Side-chain swaps in a minibinder for a fungal glutathione transferase

Target, glutathione transferase from Sordariomycetidae (possibly one domain of it): MAIKVYGNQGSTCTQRVLTTLYEKDVPYELIVIDLAKRDNKSEKYMELHPFGKVPVLDDDGFIVFESRAIAKYIAKKYASQGTPLMPTDGDTKAYGLFEQACSIEEFYFNPPTSAITFEKVFKAYEFFPS

Starting binder, 74 residues in three helices: MTKEELRLILLTSLRAIFYPVALLYEKGDKEKAEELLREIVKISSGSSKYFFKLMKEAGVTIDEFIEAVKKILE

This is the structural model for those sequences.
């Protein structure tokens, strides 16, 4: 098995990666990082993620973090299987609109929703939001 | 833009944001889950309307997001 995900199921960013792997029908191993014990801040883990965050993808030794980047990496690497997730190669206009939607999600939608979900859910349940 | 071209954002990014709602449903806190969903829509009104319209056009429902989150938690 080549795909490992370092993360925590309570993390929305980890969920983004796991959902992508599920949609692409890609087997993976979840390596659980205990955020309550601050295992994400250990010296060993920070060799994988310099900011001490989850998730991290390990694709047979290729390390990449940032859950939105990871999702695109998976969707592109496994484009030929599972649910189609991205515009096909060569369709520049579709790609432009896809990236527009990604930017709207990241800069307009995610900040206010992350703030309220942290206050209403994660603070009470001691999860770490993305 | 076709529904297939938007699925990454709809199925992964929006699903991750609705994960706290799914968590509340899983814990049996249906009233809190519904209140949180209403607050997300209210706070993000312009961008929420944009993405809920895309969800509808893509045939992706909130129930599908919740079910997929449950499977990943298993």
């Amino acid at each position: 098995m080549a795909i490992k995900v370092y993360g925590n199921q309570g993390s929305t960013c980890t969920q983004r990666v796991l959902t992508t792997l599920y949609e692409k029908d890609v087997p993976y191993e979840l390596i659980v990082i205990d955020l309550a014990k601050r295992d994400n801040k250990s010296e060993k883990y920070m060799e994988l993620h310099p900011f001490g965050k989850v998730p991290v993808l390990d694709d047979d030794g290729f390390i990449v973090f940032e859950s939105r980047a990871i999702a695109k990496y998976i969707a592109k690497k496994y484009a030929s299987q599972g649910t189609p997730l991205m515009p096909t190669d060569g369709d520049t206009k579709a790609y432009g609109l896809f990236e527009q939607a990604c930017s709207i999600e990241e800069f307009y939608f995610n900040p206010p929703t992350s703030a309220i979900t942290f206050e209403k859910v994660f603070k009470a349940y001691e999860f770490f939001p993305s | 833009m076709t529904k297939e071209e938007l699925r990454l954002i709809l199925l992964t990014s929006l699903r991750a944001i609705f994960y706290p709602v799914a968590l509340l449903y899983e814990k049996g806190d249906k009233e809190k889950a519904e209140e949180l969903l209403r607050e997300i829509v209210k706070i993000s009104s312009g961008s929420s309307k944009y993405f809920f319209k895309l969800m509808k056009e893509a045939g992706v429902t909130i129930d599908e997001f919740i079910e997929a989150v449950k499977k990943i938690l298993e």

The target site is mostly helical. It mixes charged residues such as Arg16, Glu23, Glu105 and Lys120 with nonpolar ones such as Phe98, Phe109, Ile116 and Phe122, and includes a loop running through Leu85 and Asp91. All structures and binding effects here come from computation rather than laboratory measurement.

Each variant is compared with its parent, the best design so far. The first parent is the starting binder, which cannot be placed reliably on the target.

If Y19Q/F51N were the only difference from the parent, would binding remain the same?

Result: No, it is predicted to decrease. Aromatic rings in binder helices 1 and 2 give way to smaller polar amides. Losing nonpolar surface may matter, but neither design has a dependable pose to confirm this.

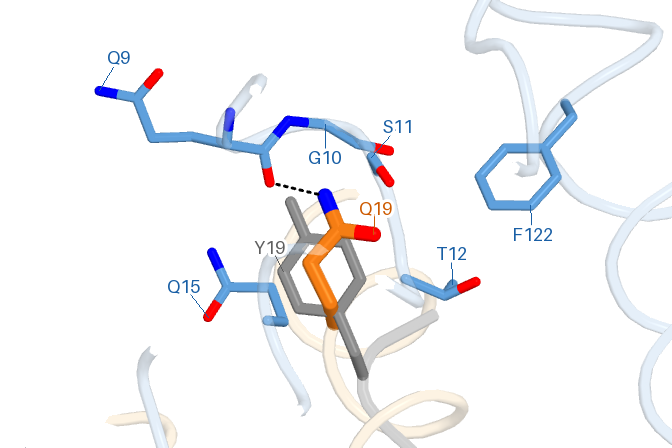
Y19Q with target Thr12, Gln15 and Phe122; close-ups show the old side chain in gray, the new one in orange and target residues in blue. Throughout, dashed lines are the polar contacts of just the one model drawn; the description keeps to bonds found in a majority of the models.

Does the L8I/L73F variant weaken or strengthen association with the target?

Result: It weakens the predicted association. One binder leucine, in helix 1, becomes its beta-branched isomer, and another, in helix 3, becomes aromatic. The placement stays uncertain, so contacts offer no explanation.

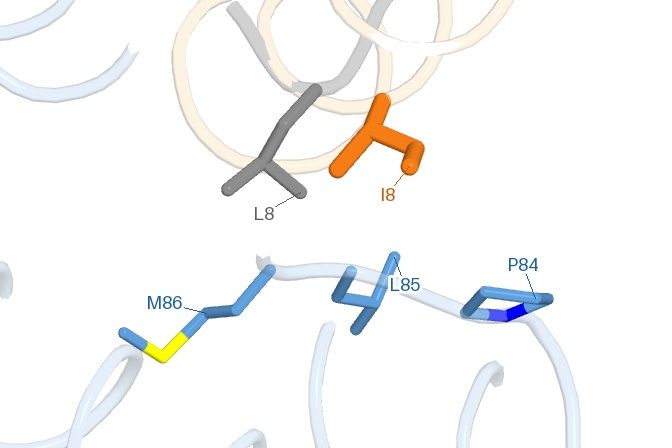
L8I with target Pro84, Leu85 and Met86, the old binder overlaid on the new pose.

Should I worry that S13A/K27R/K71M might wreck binding?

Result: Yes, binding is predicted to worsen. Binder helix 1 loses a hydroxyl and trades one positive side chain for another, while helix 3 loses a charge. No trustworthy pose emerges.

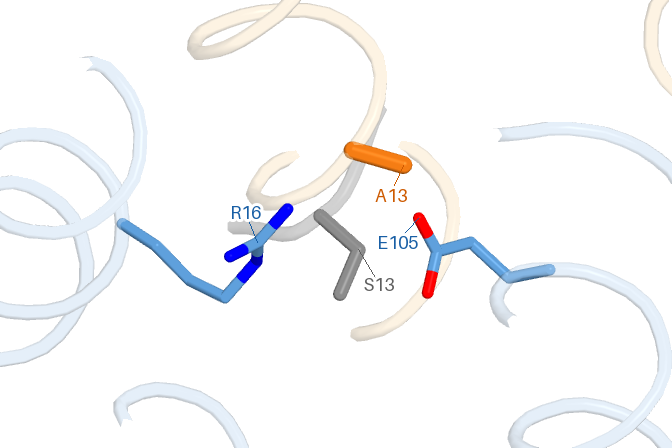
S13A with target Arg16 and Glu105.

Which way does affinity move with I9V/L24Y/E39I?

Result: Downward, in the prediction. Binder helix 1 takes a smaller side chain at 9 and an aromatic one at 24, and an acid in helix 2 turns nonpolar. Where they would meet the target is unresolved.

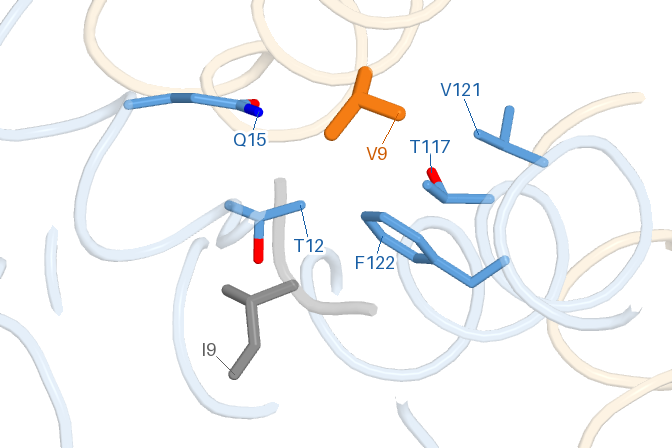
I9V with target Thr12, Val121 and Phe122, the old binder overlaid on the new pose.

Does L23T/E39R represent an improvement in binding?

Result: No, a predicted regression. A leucine in binder helix 1 becomes smaller and more polar, and a charge in helix 2 is reversed. Without a settled pose, the cause is unclear.

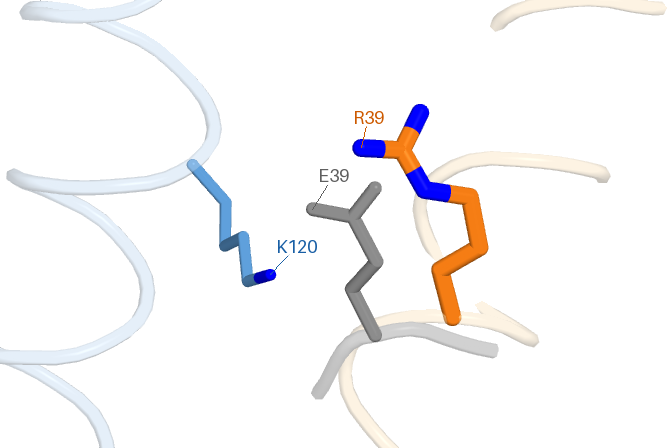
E39R with target Lys120, the old binder overlaid on the new pose.

If only F52I/L73K were changed, would binding remain the same?

Result: Yes, it is expected to stay about the same. Binder helix 2 loses a ring and helix 3 gains a positive charge, with the placement still in doubt. Neither swap is kept.

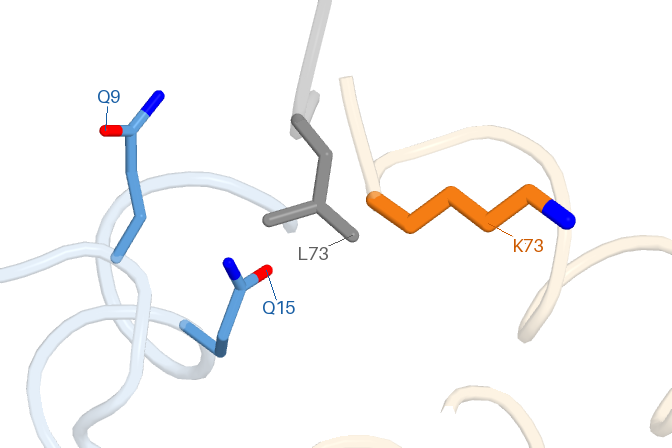
L73K with target Gln9 and Gln15.

Does E4V/R15L/I72Q weaken or strengthen the association?

Result: Neither, to judge by the prediction. Two charged residues in binder helix 1 turn nonpolar and an isoleucine in helix 3 turns polar, without settling the pose. The starting binder remains the parent.

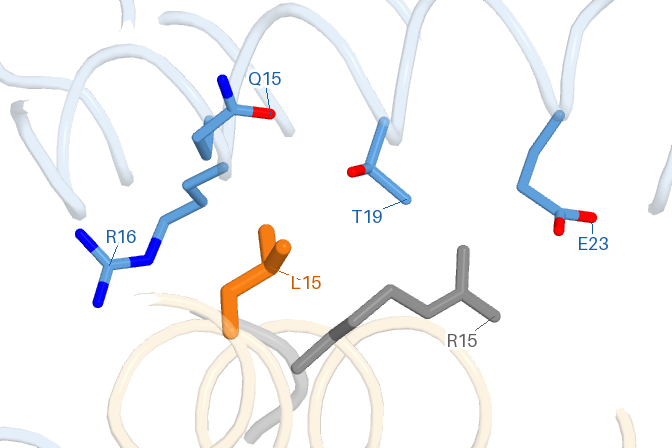
R15L with target Gln15, Arg16, Thr19 and Glu23.

I'm worried T12I/S44T might wreck binding. Should I be?

Result: No, binding is predicted to improve, and this variant becomes the parent. The binder now has a defined pose. Its Ile12, in helix 1, lies against target Arg16, Thr19, Thr20, Glu23 and Leu85, while its Thr44, in helix 2, meets target Phe109 and Pro112. Both swaps add nonpolar surface, which plausibly helps seat the helices, though their contributions cannot be separated.

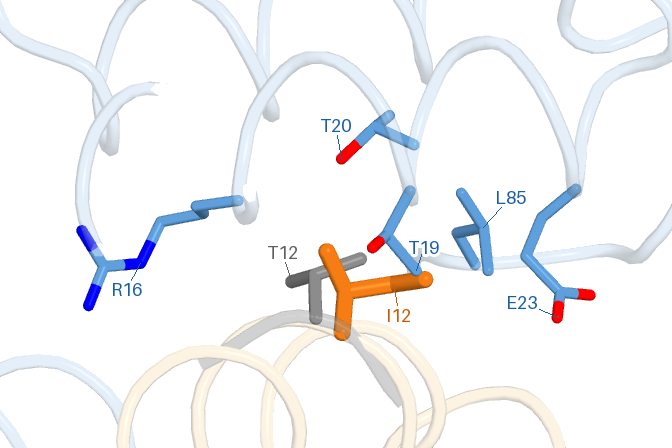
T12I with target Arg16, Thr19, Thr20, Glu23 and Leu85.

Which direction does affinity take with S13A/A16E/Y19F?

Result: Upward, as modelled, and all three helix 1 swaps carry forward. Binder Ala16 simply rested against target Gln15 and Arg16. The new glutamate forms a salt bridge with that arginine and hydrogen bonds to target Thr12, Asn110 and Ser114.

Binder Ala13 gives up the serine's hydrogen bonds to target Arg16 and Glu105 but reaches target Phe109. Binder Phe19 loses a hydrogen bond to the backbone of target Gln9 and gains contact with target Phe122. The glutamate's polar network is a likely source of the gain, but it is not tested alone.

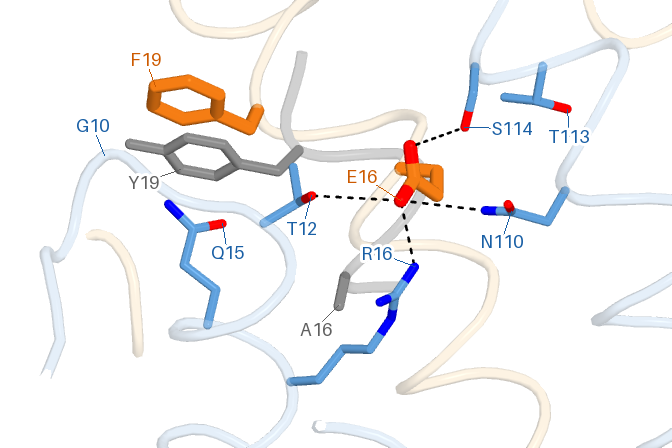
Y19F and A16E with target Thr12, Gln15, Arg16, Asn110 and Ser114.

Is P20A/I72V an improvement in binding?

Result: Yes, a large predicted improvement, making this the parent. Binder Ala20 touches target Thr117, Val121 and Phe122, just as proline did. In helix 3, binder Val72 loses the isoleucine's contacts with target Thr19 and Tyr22, and elsewhere binder Glu16 loses its salt bridge.

These contacts hardly explain the gain. Proline interrupts helical hydrogen bonding, so one inference is that alanine lets helix 1 sit better. That would fit binder Ile12 and Ile17 newly reaching target Ala71 and Thr113, respectively, although I72V may also contribute.

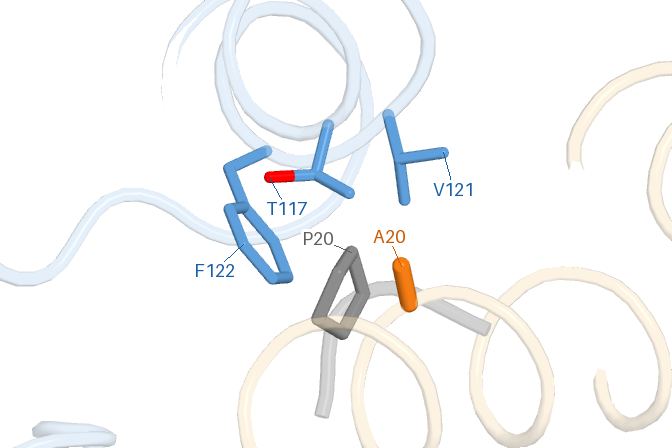
P20A with target Thr117, Val121 and Phe122.

If T44L/Y50V/F51W were the only difference, would binding hold steady?

Result: No, it is predicted to fall sharply. All three swaps lie in binder helix 2. Position 44 trades target Pro112 for Thr113, the smaller Val50 loses target Ala101, and the bulkier Trp51 leaves target Ala101 and Ile104 for Phe109. Binder Ser47 also loses its contacts. This largely nonpolar patch appears sensitive to side-chain shape.

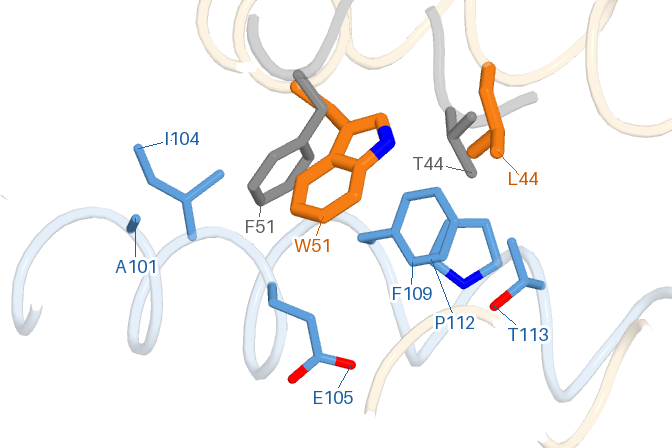
F51W and T44L with target Ala101, Ile104, Phe109 and Pro112.

Does E39R/S47K loosen or tighten the association?

Result: It loosens it greatly in the prediction. In helix 2, binder Glu39 formed a salt bridge with target Lys120, whereas arginine puts positive charge beside positive charge. Binder Ser47 fitted against target Tyr108 and Phe109, but lysine only grazes the tyrosine. Repulsion and lost packing probably both count.

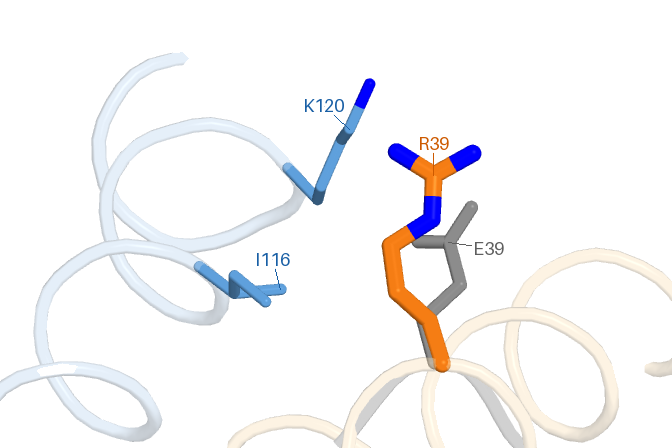
E39R with target Ile116 and Lys120.

Should I worry that R15E/F19Y/I43K might wreck binding?

Result: No, it is expected to enhance binding, and this variant becomes the parent. In helix 1, binder Glu15 keeps a hydrogen bond to target Thr19 and replaces a positive charge beside target Arg16 with a negative one, plausibly a better match. Binder Tyr19 has the same neighbors as the phenylalanine. In helix 2, binder Lys43 retains target Ile116 but loses Pro112.

Farther away, binder Glu4 and Leu8 gain backbone hydrogen bonds to target Met86 and Leu85, respectively. No single swap can be credited.

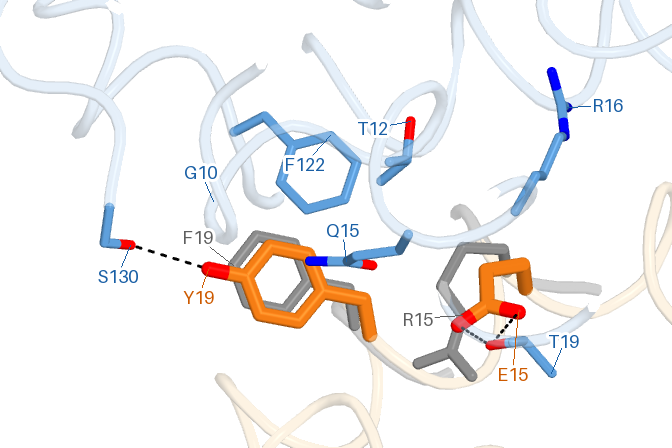
F19Y and R15E with target Thr12, Gln15, Arg16, Thr19 and Phe122.

Which way does affinity move with E5Q/F65R?

Result: Steeply downward, as computed. In helix 1, binder Gln5 removes a negative charge near target Asp91. In helix 3, binder Arg65 forms a salt bridge with target Glu23, where phenylalanine had no lasting contact. Both look helpful, yet binder Glu4 loses its backbone bond to target Met86, and binder Ile9 leaves target Glu105. Phe65 may also have supported the binder's own fold.

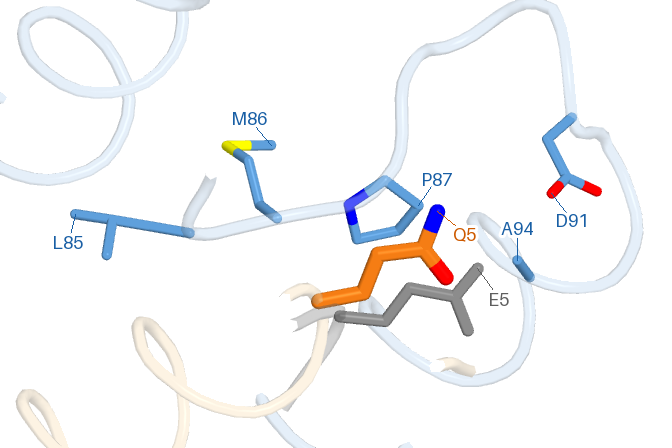
E5Q with target Met86, Pro87 and Asp91.

Does E5Q/Y19F/Y25E improve binding?

Result: No, it is a large predicted regression. Binder Gln5 adds contact with target Phe98, binder Phe19 leaves target Gly10 and Gln15 for Phe127, and binder position 25 stays off the interface. The backbone bonds to target Leu85 and Met86 disappear, suggesting that helix 1 sits less well.

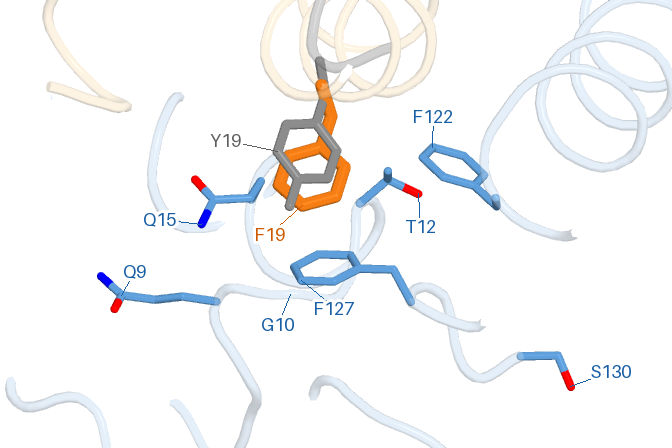
Y19F with target Gly10, Thr12, Gln15, Phe122 and Phe127.

With E5Q/K42E/F65R as the only change, would binding remain the same?

Result: No, a large decrease is predicted. Binder position 42, in helix 2, has no stable target contact with either charge. Binder Gln5 again touches target Met86 and Pro87, and binder Arg65 again pairs with target Glu23. The backbone bond to target Met86 is lost once more, and the new salt bridge apparently cannot make up for the other changes.

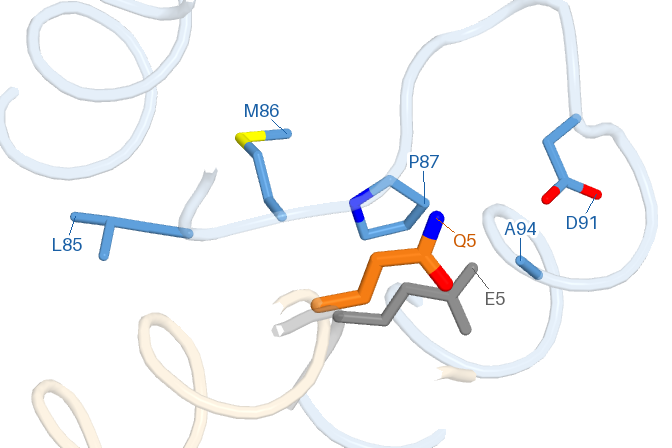
E5Q with target Leu85, Met86, Pro87 and Asp91.

Does E5Q/S47A weaken or strengthen the association?

Result: It weakens the modelled association. Binder Gln5 still touches target Pro87, now without the like charge near target Asp91, and binder Ala47 keeps the serine's contacts with target Tyr108 and Phe109. The contacts do not explain the decline, and either swap could be responsible.

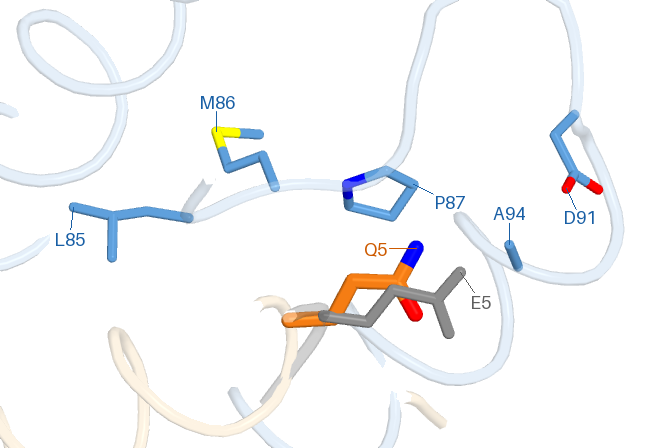
E5Q with target Pro87, Asp91 and Ala94.

I'm worried E4I/F51D/A68N might wreck binding. Should I be?

Result: Yes, binding is predicted to worsen greatly. Binder Phe51 covered target Ala101, Ile104, Glu105 and Phe109, and aspartate retains only the last. A small acid probably suits this nonpolar patch poorly, especially beside a glutamate. Binder Ile4 also loses the backbone bond to target Met86, and binder Asn68, in helix 3, loses the alanine's fit against target Tyr22 and Glu23.

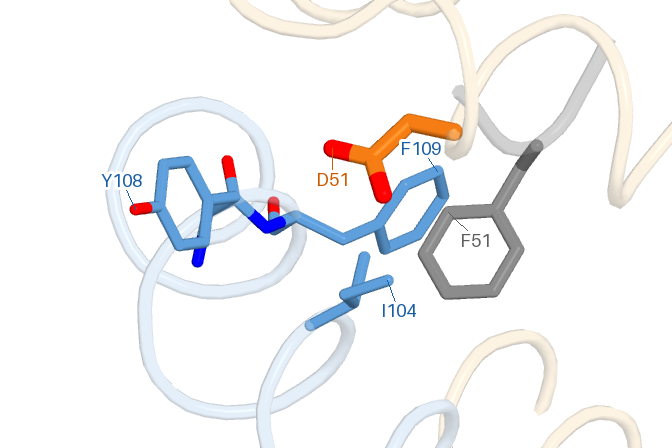
F51D with target Ile104, Tyr108 and Phe109, the old binder overlaid on the new pose.

Which direction does affinity take with E5Q/Y19F/A68T?

Result: Far downward, in the prediction. Binder Gln5 gains a hydrogen bond to target Asp91, but binder Phe19 again trades target Gly10 and Gln15 for Phe127. Binder Thr68 keeps target Tyr22, while both it and binder Leu11 lose target Glu23. The lost packing may outweigh the new bond, and the parent stands.

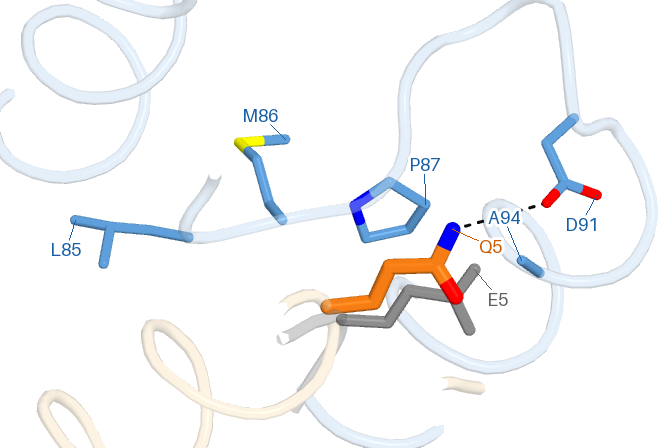
E5Q with target Met86, Pro87, Asp91 and Ala94.

The best design overall is the variant made with R15E/F19Y/I43K. It has a confidently modelled interface and is predicted to bind far better than the start, from which it differs by T12I/S13A/R15E/A16E/P20A/I43K/S44T/I72V, position 19 having returned to tyrosine.

Final binder: MTKEELRLILLIALEEIFYAVALLYEKGDKEKAEELLREIVKKTSGSSKYFFKLMKEAGVTIDEFIEAVKKVLE

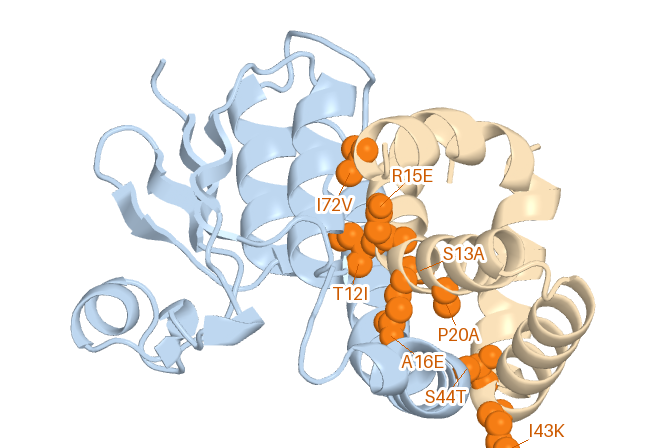
The whole final complex, with the target in pale blue, the binder in pale orange and side chains that differ from the start as orange spheres.

What does this target want from a binder?

The predictions favor a long first helix with nonpolar side chains at 8, 9, 12 and 17, and alanine at 13 and 20, facing target Phe109 and Val121 respectively. They favor acids among these: binder Glu15 beside target Arg16, and binder Glu16 hydrogen bonded to target Asn110, Ser114 and Thr117. Binder Arg7 pairs with target Glu23, and the nearby backbone bonds to the target loop at Leu85 and Met86. Binder position 19 suits an aromatic ring, with both tyrosine and phenylalanine appearing in improved variants.

On helix 2, the favored pattern is an acid at 39 opposite target Lys120, compact residues at 44 and 47 against target Phe109, and Tyr50 and Phe51 over target Ala101 and Ile104. On helix 3, a small Ala68 fits against target Tyr22 and Glu23, and Val72 reaches target Gln15, Leu18 and Thr19 in the final model.

The predictions argue against proline at binder position 20, positive charge at 39 or 47, reshaping the aromatic pair at 50 and 51, arginine at 65 and larger polar residues at 68. Every variant with E5Q also fares worse, so removing an apparent charge clash is no guarantee of a gain. Because the swaps always come in groups, these preferences are better supported as combinations than as rules for single residues.